# Riboflavin Synthase and a 65-Residue Minibinder: A Tutorial in Single Mutations

The target is bacterial riboflavin synthase, the enzyme that catalyses the last step in making riboflavin, vitamin B2.

Target sequence: MFTGIVEAVGTVTRVIRSGGVQHTEVACREVMDDVALGDSIAVEGVCQTVTDRTADTFTFDSVAETLRLTTIGSWRTGRRVNIERSLKVGARLGGHWVLGHVDGVVRLLERKNLGDTIEIRCSLPPRLLPQVALKGSVALDGVSLTVTSVNDASFGVAVIPFTLEHTTLGGRRTGDEMHLETDVLAKYVSRLLESAFPGGRTSDTHVGALLREAGFMDT

The site centres on a target helix running from Val184 to Glu194. Its exposed face is mostly greasy: Leu185, Ala186, Val189, Leu192 and Leu193, with Tyr188 among them. Around it lie loops carrying Trp97, Phe197 and Phe216, and a few polar spots, notably Asp183 and Ser137.

The binder is a small helical protein.

Starting binder sequence: HKVEVTEEELIAVIEVILKAFDPKTPEDQEMLKSRIRAHLKNMVKDFSDEIFDEKFDSILKRLTQ

A model of the two together, with the target as the first chain:
Amino acid sequence: MFTGIVEAVGTVTRVIRSGGVQHTEVACREVMDDVALGDSIAVEGVCQTVTDRTADTFTFDSVAETLRLTTIGSWRTGRRVNIERSLKVGARLGGHWVLGHVDGVVRLLERKNLGDTIEIRCSLPPRLLPQVALKGSVALDGVSLTVTSVNDASFGVAVIPFTLEHTTLGGRRTGDEMHLETDVLAKYVSRLLESAFPGGRTSDTHVGALLREAGFMDT
Amino acid sequence: HKVEVTEEELIAVIEVILKAFDPKTPEDQEMLKSRIRAHLKNMVKDFSDEIFDEKFDSILKRLTQ
């Protein structure tokens, strides 16, 4: 579990592909004081398990599914990546929760100066459109951001100078690929609406079943 | 892609989410309210902020007593 508040920007130092698995080494001195083998760490918004470490680096392995769903397979030495260590306790502090489970790769379409912020506009895969809401939250490359606009093909987010300076977002340009993770609340809302109220119609039986699934003891 | 939802269905969705997330502070409760509103507004046809606010606040009050 992550918060979408990036702790540091690391650098890819080694990439080896063997047997359909990619082994990636990242240098990030700032986080190495609390990184152990088996830890979950978000790298550019992708939850990965630490398999090895040195004083200044950690290594993780990416399987075929991860390589298919993310940009990791395209990474080369020198790539900058956002780093966030997982919460050590399963505590939920409220706000935007980031799982590190990328929902899609999106492309930066436009970068627009709005004065005190910058708007980044990204392509939006049609299958994710229901999960991206105006004034809702998303994570881009592991950075928690508020959605400022949405249409059928794209969405915009506002980024403040601090975030541009302390994440990889400041270096992103038109055409760059980024990891999109939609809000887990959107997934919950969508699932509840689909399982209980297909087509928006309901009966007393549907309401009763939903309440029983939520832990009510009544029948 | 928007669906029609009755008040009873809206109440059930809100209650399930509030029970699952169990926000402890007023700040967490307000943040959760805003996020649920955004997603329901995006997914529900003819969504009413006023009805949502009324039902959310009522359910939250009942669950935190």

Helix 1 of the binder lays Val13, Val16, Ile17 and Phe21 against the target, and helix 2 adds Arg35, His39 and Met43. Every structure and every outcome below is computed from modelled interfaces; none is measured in a laboratory. Each mutant is compared with the best design so far.

## Lysine in place of Arg35

Problem: Say whether lysine in place of Arg35 hurts or helps the binder's binding to the target.

Solution: It is predicted to hurt, and the starting design stays the best. In helix 2, the binder's Arg35 bonds to the backbone of target Gly95, pairs with Asp183, and touches His96 and Leu185. Lysine keeps the positive charge but shows only a hydrogen bond to Ser137. Perhaps a long, flexible side chain earns too little here in return.

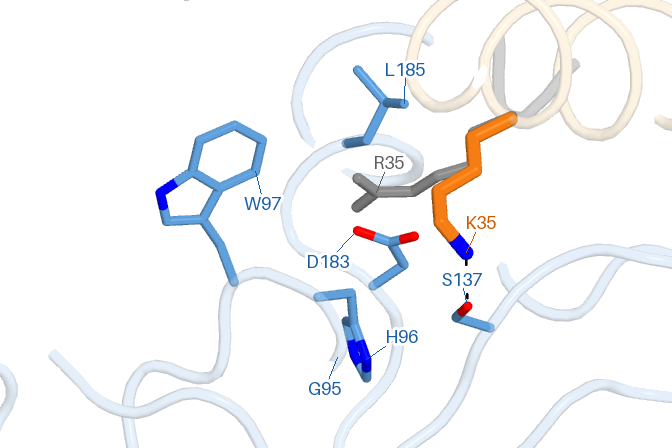
Lysine in place of binder Arg35, near target Gly95, His96, Trp97, Ser137, Asp183 and Leu185; old side chain gray, new one orange, target residues blue. Each close-up shows one of several predicted models, with close polar atoms joined by dashes; the discussion ignores those that don't recur across predictions.

## Tryptophan in place of Arg35

Problem: Can you tell me, please, whether binding to the target gets worse or better with tryptophan in place of Arg35?

Solution: Much worse, by the prediction, so this mutation is dropped. Arginine's contacts with the target's Gly95 and Asp183 have no counterpart, because the model cannot place the mutant reliably against the target. Tryptophan's bulk and lack of charge probably both count against it.

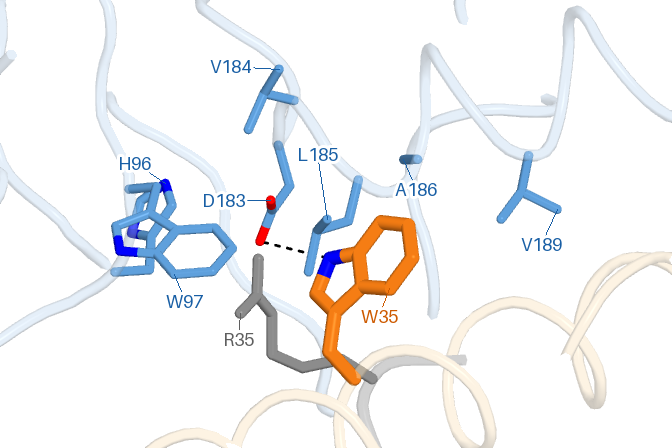
Tryptophan in place of binder Arg35, with target His96, Trp97, Asp183, Val184, Leu185, Ala186 and Val189.

## Aspartate in place of Met43

Problem: Tell me whether aspartate in place of Met43 leaves the binder binding the target better or worse than the best design so far.

Solution: Worse, according to the model, and the best design is unchanged. Met43, late in helix 2, nestles among the target's Ala186, Val189, Ser190 and Leu193. Aspartate keeps only Leu193. Elsewhere, Arg35 loses its bond to Gly95 and His39 its bond to Asp183, while His39 newly meets Ala133. A likely reason is that a small, charged group suits this greasy patch poorly.

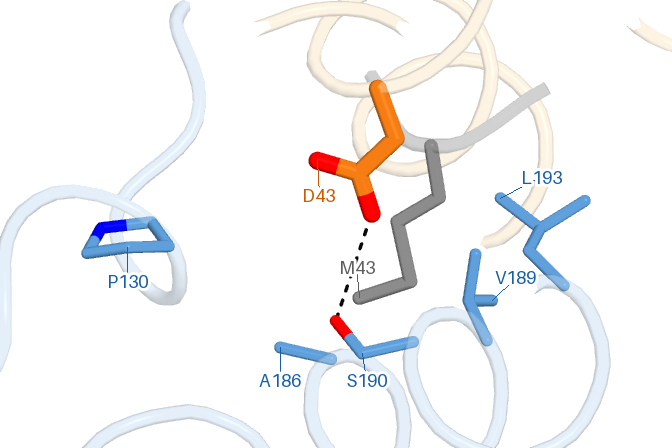
Aspartate in place of binder Met43, with target Pro130, Ala186, Val189, Ser190 and Leu193.

## Asparagine in place of Asp28

Problem: I'd welcome your opinion on whether asparagine in place of Asp28 pushes the affinity of the binder up or down.

Solution: Neither direction, in the prediction; the best design stays as it is. Asp28, in helix 2, rests against the target's Gly94, and asparagine has no steady contact. Two other contacts also vanish, Glu15 with Phe216 and Met31 with Gly95. Since the ranking hardly moves, these contacts probably contribute little.

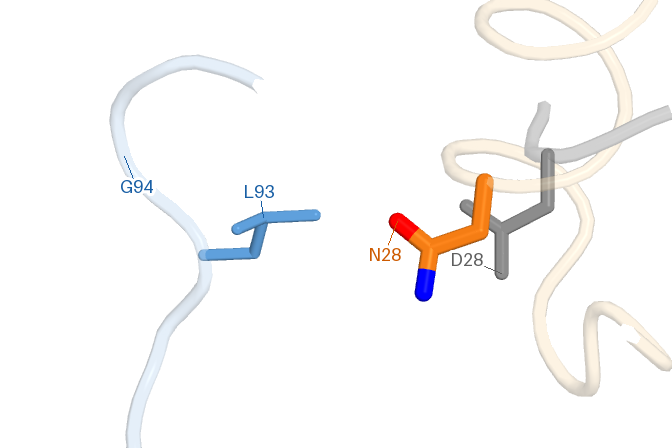
Asparagine in place of binder Asp28, with target Leu93 and Gly94.

## Tryptophan in place of Glu9

Problem: Claim: the mutant with tryptophan in place of Glu9 and the best design so far bind the target about equally. True or false?

Solution: False; the mutant is predicted to bind worse, and it is set aside. Glu9, in helix 1, has no steady contact with the target. Tryptophan reaches Leu193, Ala196, Phe197 and Phe216, but the binder shifts its pose. Val13 then loses Leu192 and Arg35 loses its bond to Gly95, despite new contacts from Val3, Ala12 and Ala20. The bulk may cost more than its contacts return.

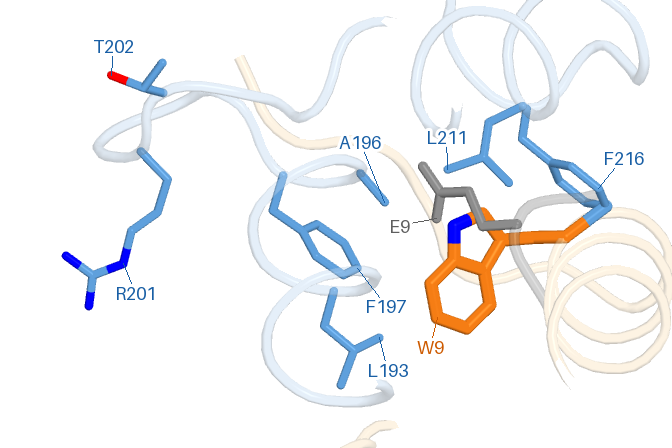
Tryptophan in place of binder Glu9, with target Leu193, Ala196, Phe197, Arg201, Thr202, Leu211 and Phe216.

## Asparagine in place of Val13

Problem: Does asparagine in place of Val13 sacrifice binding strength?

Solution: Yes, some strength is predicted to be lost, and valine stays. Val13, in helix 1, sits against the target's Leu192, and asparagine touches the same residue. The list of contacts therefore doesn't explain the drop. Polarity might: asparagine is a poorer partner for leucine than valine is.

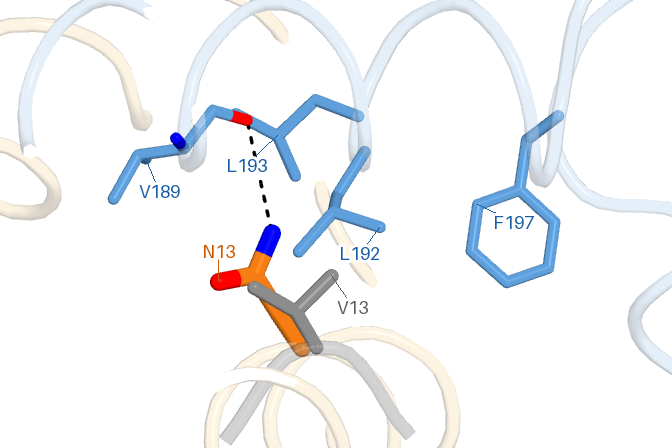
Asparagine in place of binder Val13, with target Val189, Leu192, Leu193 and Phe197.

## Leucine in place of Glu9

Problem: Say whether leucine in place of Glu9 hurts or helps the binder's binding to the target.

Solution: Neither, as far as the model can tell, so Glu9 remains. Where glutamate has no steady partner, leucine meets the target's Ala196 and Phe197. Meanwhile Arg35, in helix 2, loses its bond to the backbone of Gly95. The gain and the loss may roughly cancel.

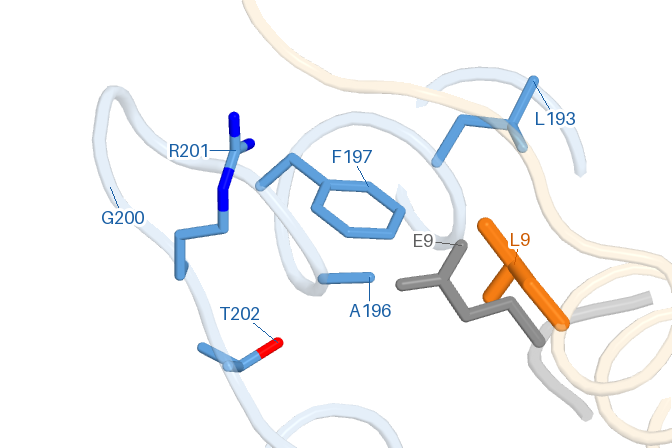
Leucine in place of binder Glu9, with target Leu193, Ala196, Phe197, Gly200, Arg201 and Thr202.

## Proline in place of Ala12

Problem: Can you tell me, please, whether binding to the target gets worse or better with proline in place of Ala12?

Solution: Most likely neither; the two are predicted to be about level, and the best design is kept. Ala12, in helix 1, touches the target's Leu211. Proline has no steady contact, the pose shifts, and Glu15 leaves Phe216. Proline usually disturbs a helix, so the level result is surprising, and the contacts don't account for it.

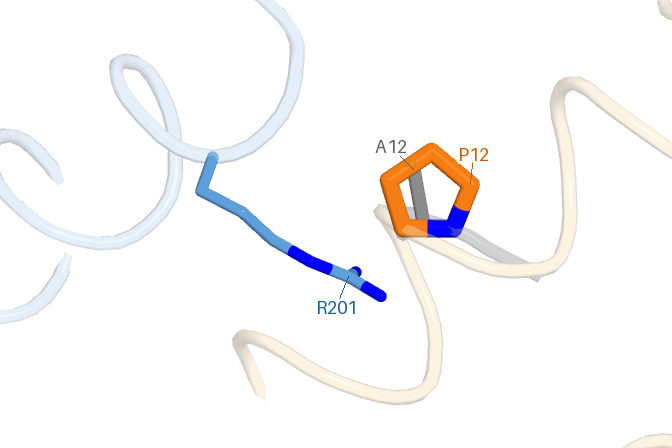
Proline in place of binder Ala12, with the old binder laid onto the new pose and target Arg201 drawn.

## Arginine in place of Glu9

Problem: Tell me whether arginine in place of Glu9 leaves the binder binding the target better or worse than the best design so far.

Solution: Better, by the prediction, so Arg9 is carried forward. Glutamate has no steady contact, while arginine grazes the target's Leu192, Leu193, Ala196 and Phe197. The pose shifts and Glu15 loses Phe216. Such light contacts hardly explain the gain; the change from negative to positive charge may matter.

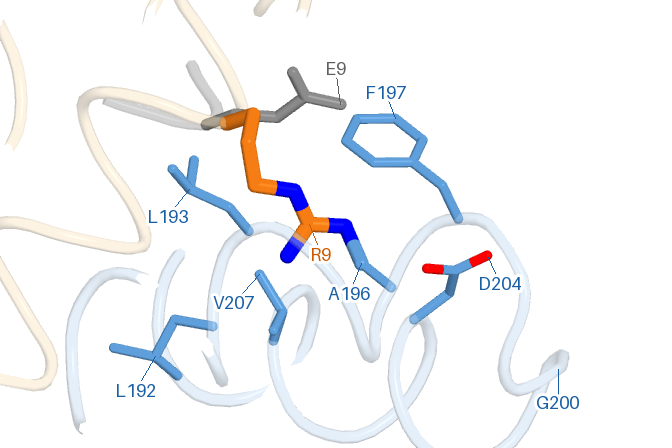
Arginine in place of binder Glu9, with target Leu192, Leu193, Ala196, Phe197, Gly200, Asp204 and Val207.

## Asparagine in place of Arg35

Problem: I'd welcome your opinion on whether asparagine in place of Arg35 pushes the affinity of the binder up or down.

Solution: Up, in the model, and Asn35 joins Arg9 in the best design. Just before this change, Arg35 pairs with the target's Asp183 and touches Leu185. Asparagine gives up both for a hydrogen bond to Ser137. Nearby, Ile17 gains Tyr188, Asp28 gains Leu93 and Met31 gains Trp97. A shorter polar side chain may let these neighbours settle closer.

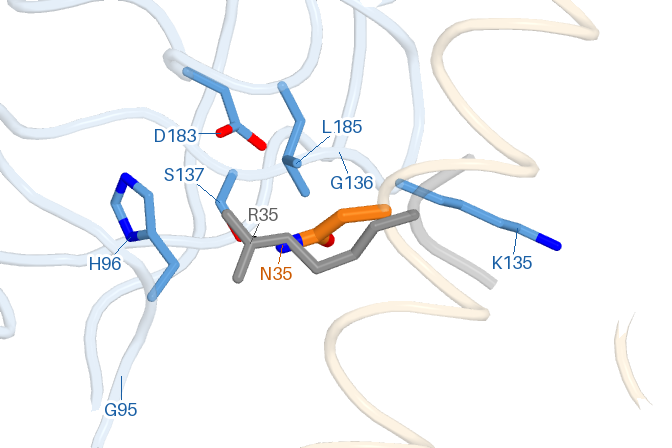
Asparagine in place of binder Arg35, with target Gly95, His96, Lys135, Gly136, Ser137, Asp183 and Leu185.

## Proline in place of Phe21

Problem: Claim: the mutant with proline in place of Phe21 and the best design so far bind the target about equally. True or false?

Solution: False; the mutant is predicted to bind far worse, and Phe21 stays. This helix 1 residue lies against the target's Trp97, Val184, Leu185 and Tyr188. With proline the pose shifts, leaving residue 21 against Phe216 instead, and Met31 loses Trp97. The loss of a large aromatic ring from a greasy, aromatic pocket is a likely cause.

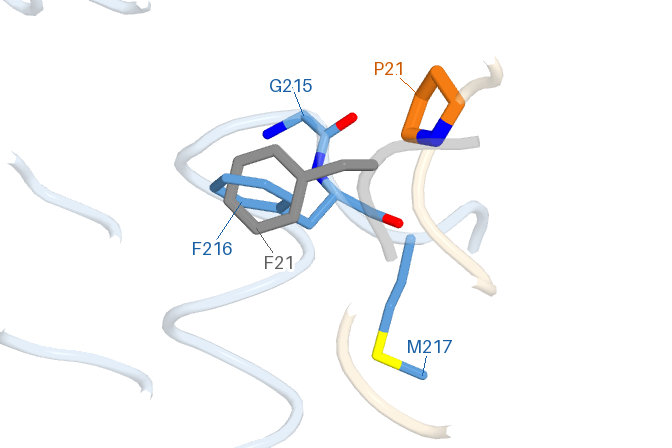
Proline in place of binder Phe21, with the old binder laid onto the new pose and target Gly215, Phe216 and Met217 drawn.

## Glutamate in place of Ile11

Problem: Does glutamate in place of Ile11 sacrifice binding strength?

Solution: No, strength is predicted to hold about steady, though the mutation is not adopted. Neither side chain at this helix 1 position has a steady contact with the target. Elsewhere, Pro23 gains Trp97 and Asn35 gains a bond to Asp183, while Ile17 loses Tyr188. A position facing no target residue plausibly has little say in binding.

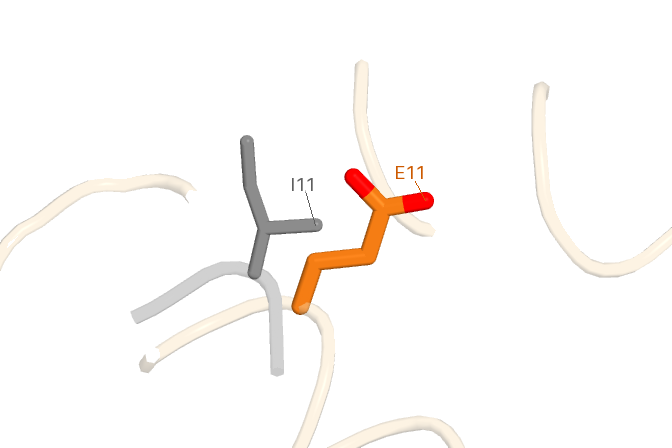
Glutamate in place of binder Ile11, with the old binder laid onto the new pose and no target residue close enough to be drawn.

## Lysine in place of Ala20

Problem: Say whether lysine in place of Ala20 hurts or helps the binder's binding to the target.

Solution: It is predicted to help, so Lys20 joins Arg9 and Asn35 in the best design. Alanine, near the end of helix 1, has no steady contact. Lysine lies against the target's Tyr188, and Val16 gains Leu211. The longer side chain probably reaches a surface that alanine cannot.

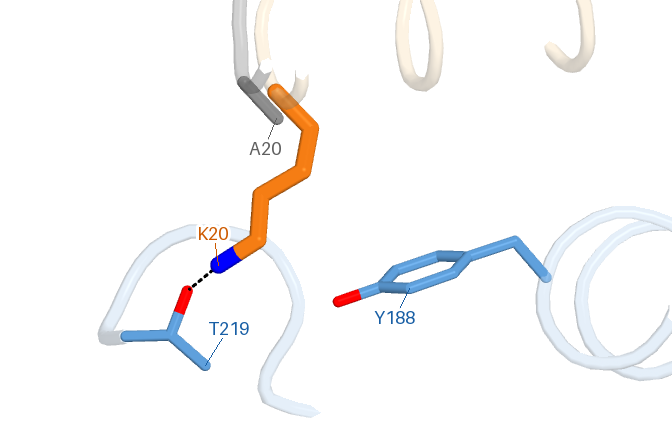
Lysine in place of binder Ala20, with target Tyr188 and Thr219.

## Glutamine in place of Asn35

Problem: Can you tell me, please, whether binding to the target gets worse or better with glutamine in place of Asn35?

Solution: Far worse, the model expects, and Asn35 stays. Yet glutamine keeps the hydrogen bond to the target's Ser137 and adds contact with Leu185. The listed losses are modest: Phe21 leaves Val184 and Met31 leaves His96. They don't explain so large a drop, though the longer side chain may fit less well.

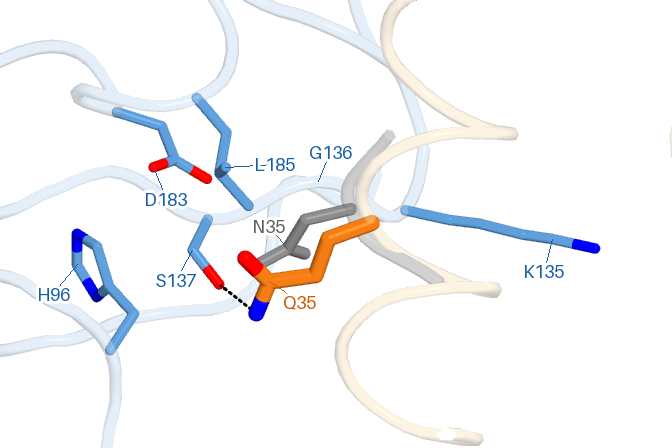
Glutamine in place of binder Asn35, with target His96, Lys135, Gly136, Ser137, Asp183 and Leu185.

## Glutamate in place of Lys61

Problem: Tell me whether glutamate in place of Lys61 leaves the binder binding the target better or worse than the best design so far.

Solution: Neither; predicted binding looks about equal, and Lys61 is kept. This residue sits in helix 3, and neither lysine nor glutamate has a steady contact with the target. Even a reversal of charge seems to matter little here, probably because the site is out of reach.

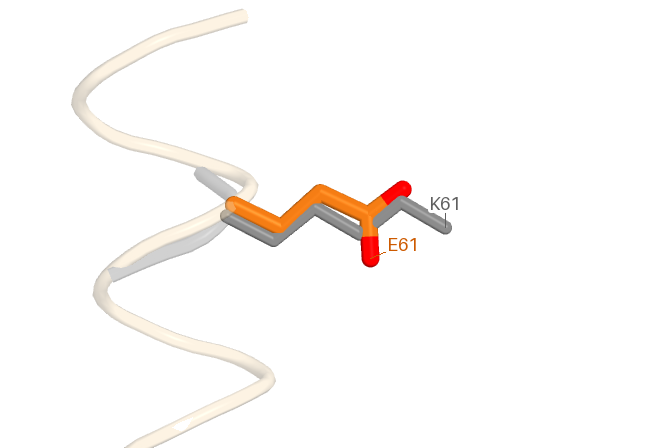
Glutamate in place of binder Lys61, with no target residue close enough to be drawn.

## Tyrosine in place of Met31

Problem: I'd welcome your opinion on whether tyrosine in place of Met31 pushes the affinity of the binder up or down.

Solution: Down, by the prediction, so methionine remains. Met31, in helix 2, touches the target's His96 and Trp97. Tyrosine keeps His96, adds Gly95 and bonds to Ser137, but loses Trp97. Asn35 gains a bond to the backbone of Ser137, while Ile17 loses Tyr188 and Leu32 loses Trp97. The larger, stiffer ring may disturb its neighbours.

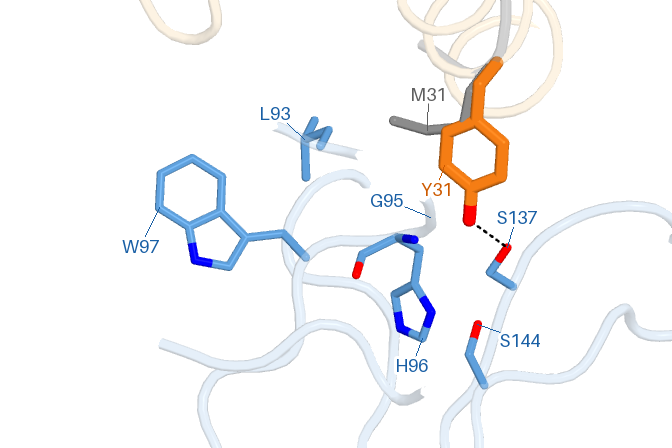
Tyrosine in place of binder Met31, with target Leu93, Gly95, His96, Trp97, Ser137 and Ser144.

## Lysine in place of Val16

Problem: Claim: the mutant with lysine in place of Val16 and the best design so far bind the target about equally. True or false?

Solution: False; the mutant is predicted to bind worse, and valine stays. Val16, in helix 1, touches the target's Leu192, Leu211 and Phe216; lysine keeps only Leu192. New hydrogen bonds from Asp28 to the backbone of Leu93 and from Asn35 to Asp183 don't rescue it. A charged side chain is probably a poor match for this greasy spot.

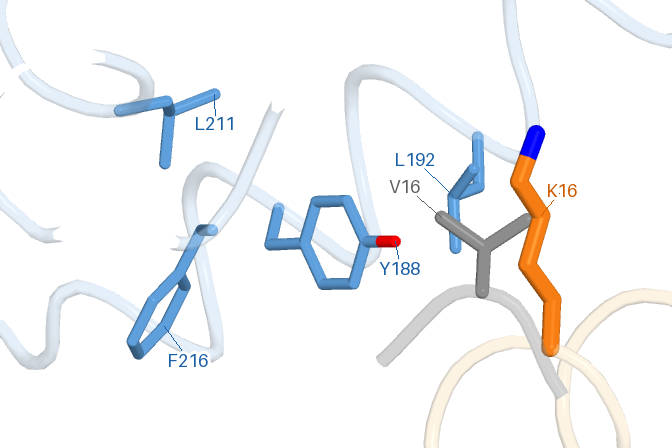
Lysine in place of binder Val16, with target Tyr188, Leu192, Leu211 and Phe216.

## The overall best design

The overall best design carries three mutations: arginine in place of Glu9, asparagine in place of Arg35 and lysine in place of Ala20. It is predicted to bind far better than the start, with a confidently modelled interface. In this final model, Arg9 bonds to the backbone of the target's Leu193 and Ser195.

Final binder sequence: HKVEVTEERLIAVIEVILKKFDPKTPEDQEMLKSNIRAHLKNMVKDFSDEIFDEKFDSILKRLTQ

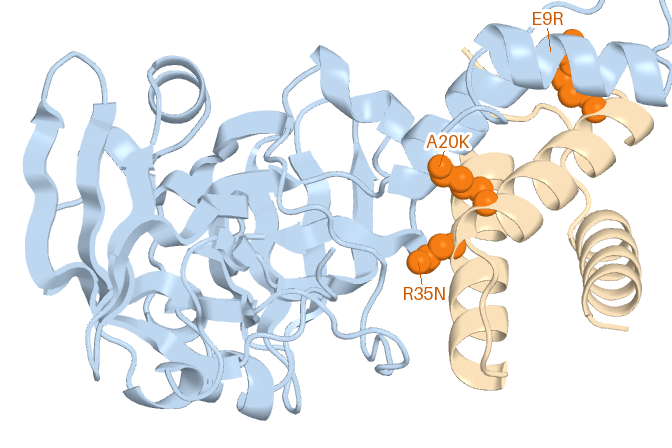
The whole final complex, with the target in pale blue, the binder in pale orange, and the side chains that differ from the start as orange spheres.

## What this target wants from a binder

The predictions favor a greasy core facing the target's helix. Positions 13 and 16 do best with valine, against Leu192 and its neighbours, and position 43 with methionine, near Val189 and Leu193. The polar or charged replacements tried there all rank lower. Position 21 favors phenylalanine among Trp97, Leu185 and Tyr188; position 31 favors methionine over tyrosine.

At the rim, polar and charged side chains can pay. Position 9 favors arginine: leucine changes little and tryptophan hurts. Position 20 favors lysine over alanine, alongside Tyr188. Position 35 favors short, polar asparagine near Ser137. Lysine and tryptophan rank below arginine there, and glutamine falls far below asparagine, so a hydrogen bond to Ser137 is not enough by itself.

His39 and Asn42 also hold polar contacts, with Asp183 and the backbone of Pro130, but neither is tested by mutation. Positions 11, 12, 28 and 61 look tolerant of the single changes tried.

What to avoid, then, is charge in the greasy core, proline at position 21, and added bulk where a side chain already fits. Counting contacts is not enough either: several mutants gain contacts and still rank lower.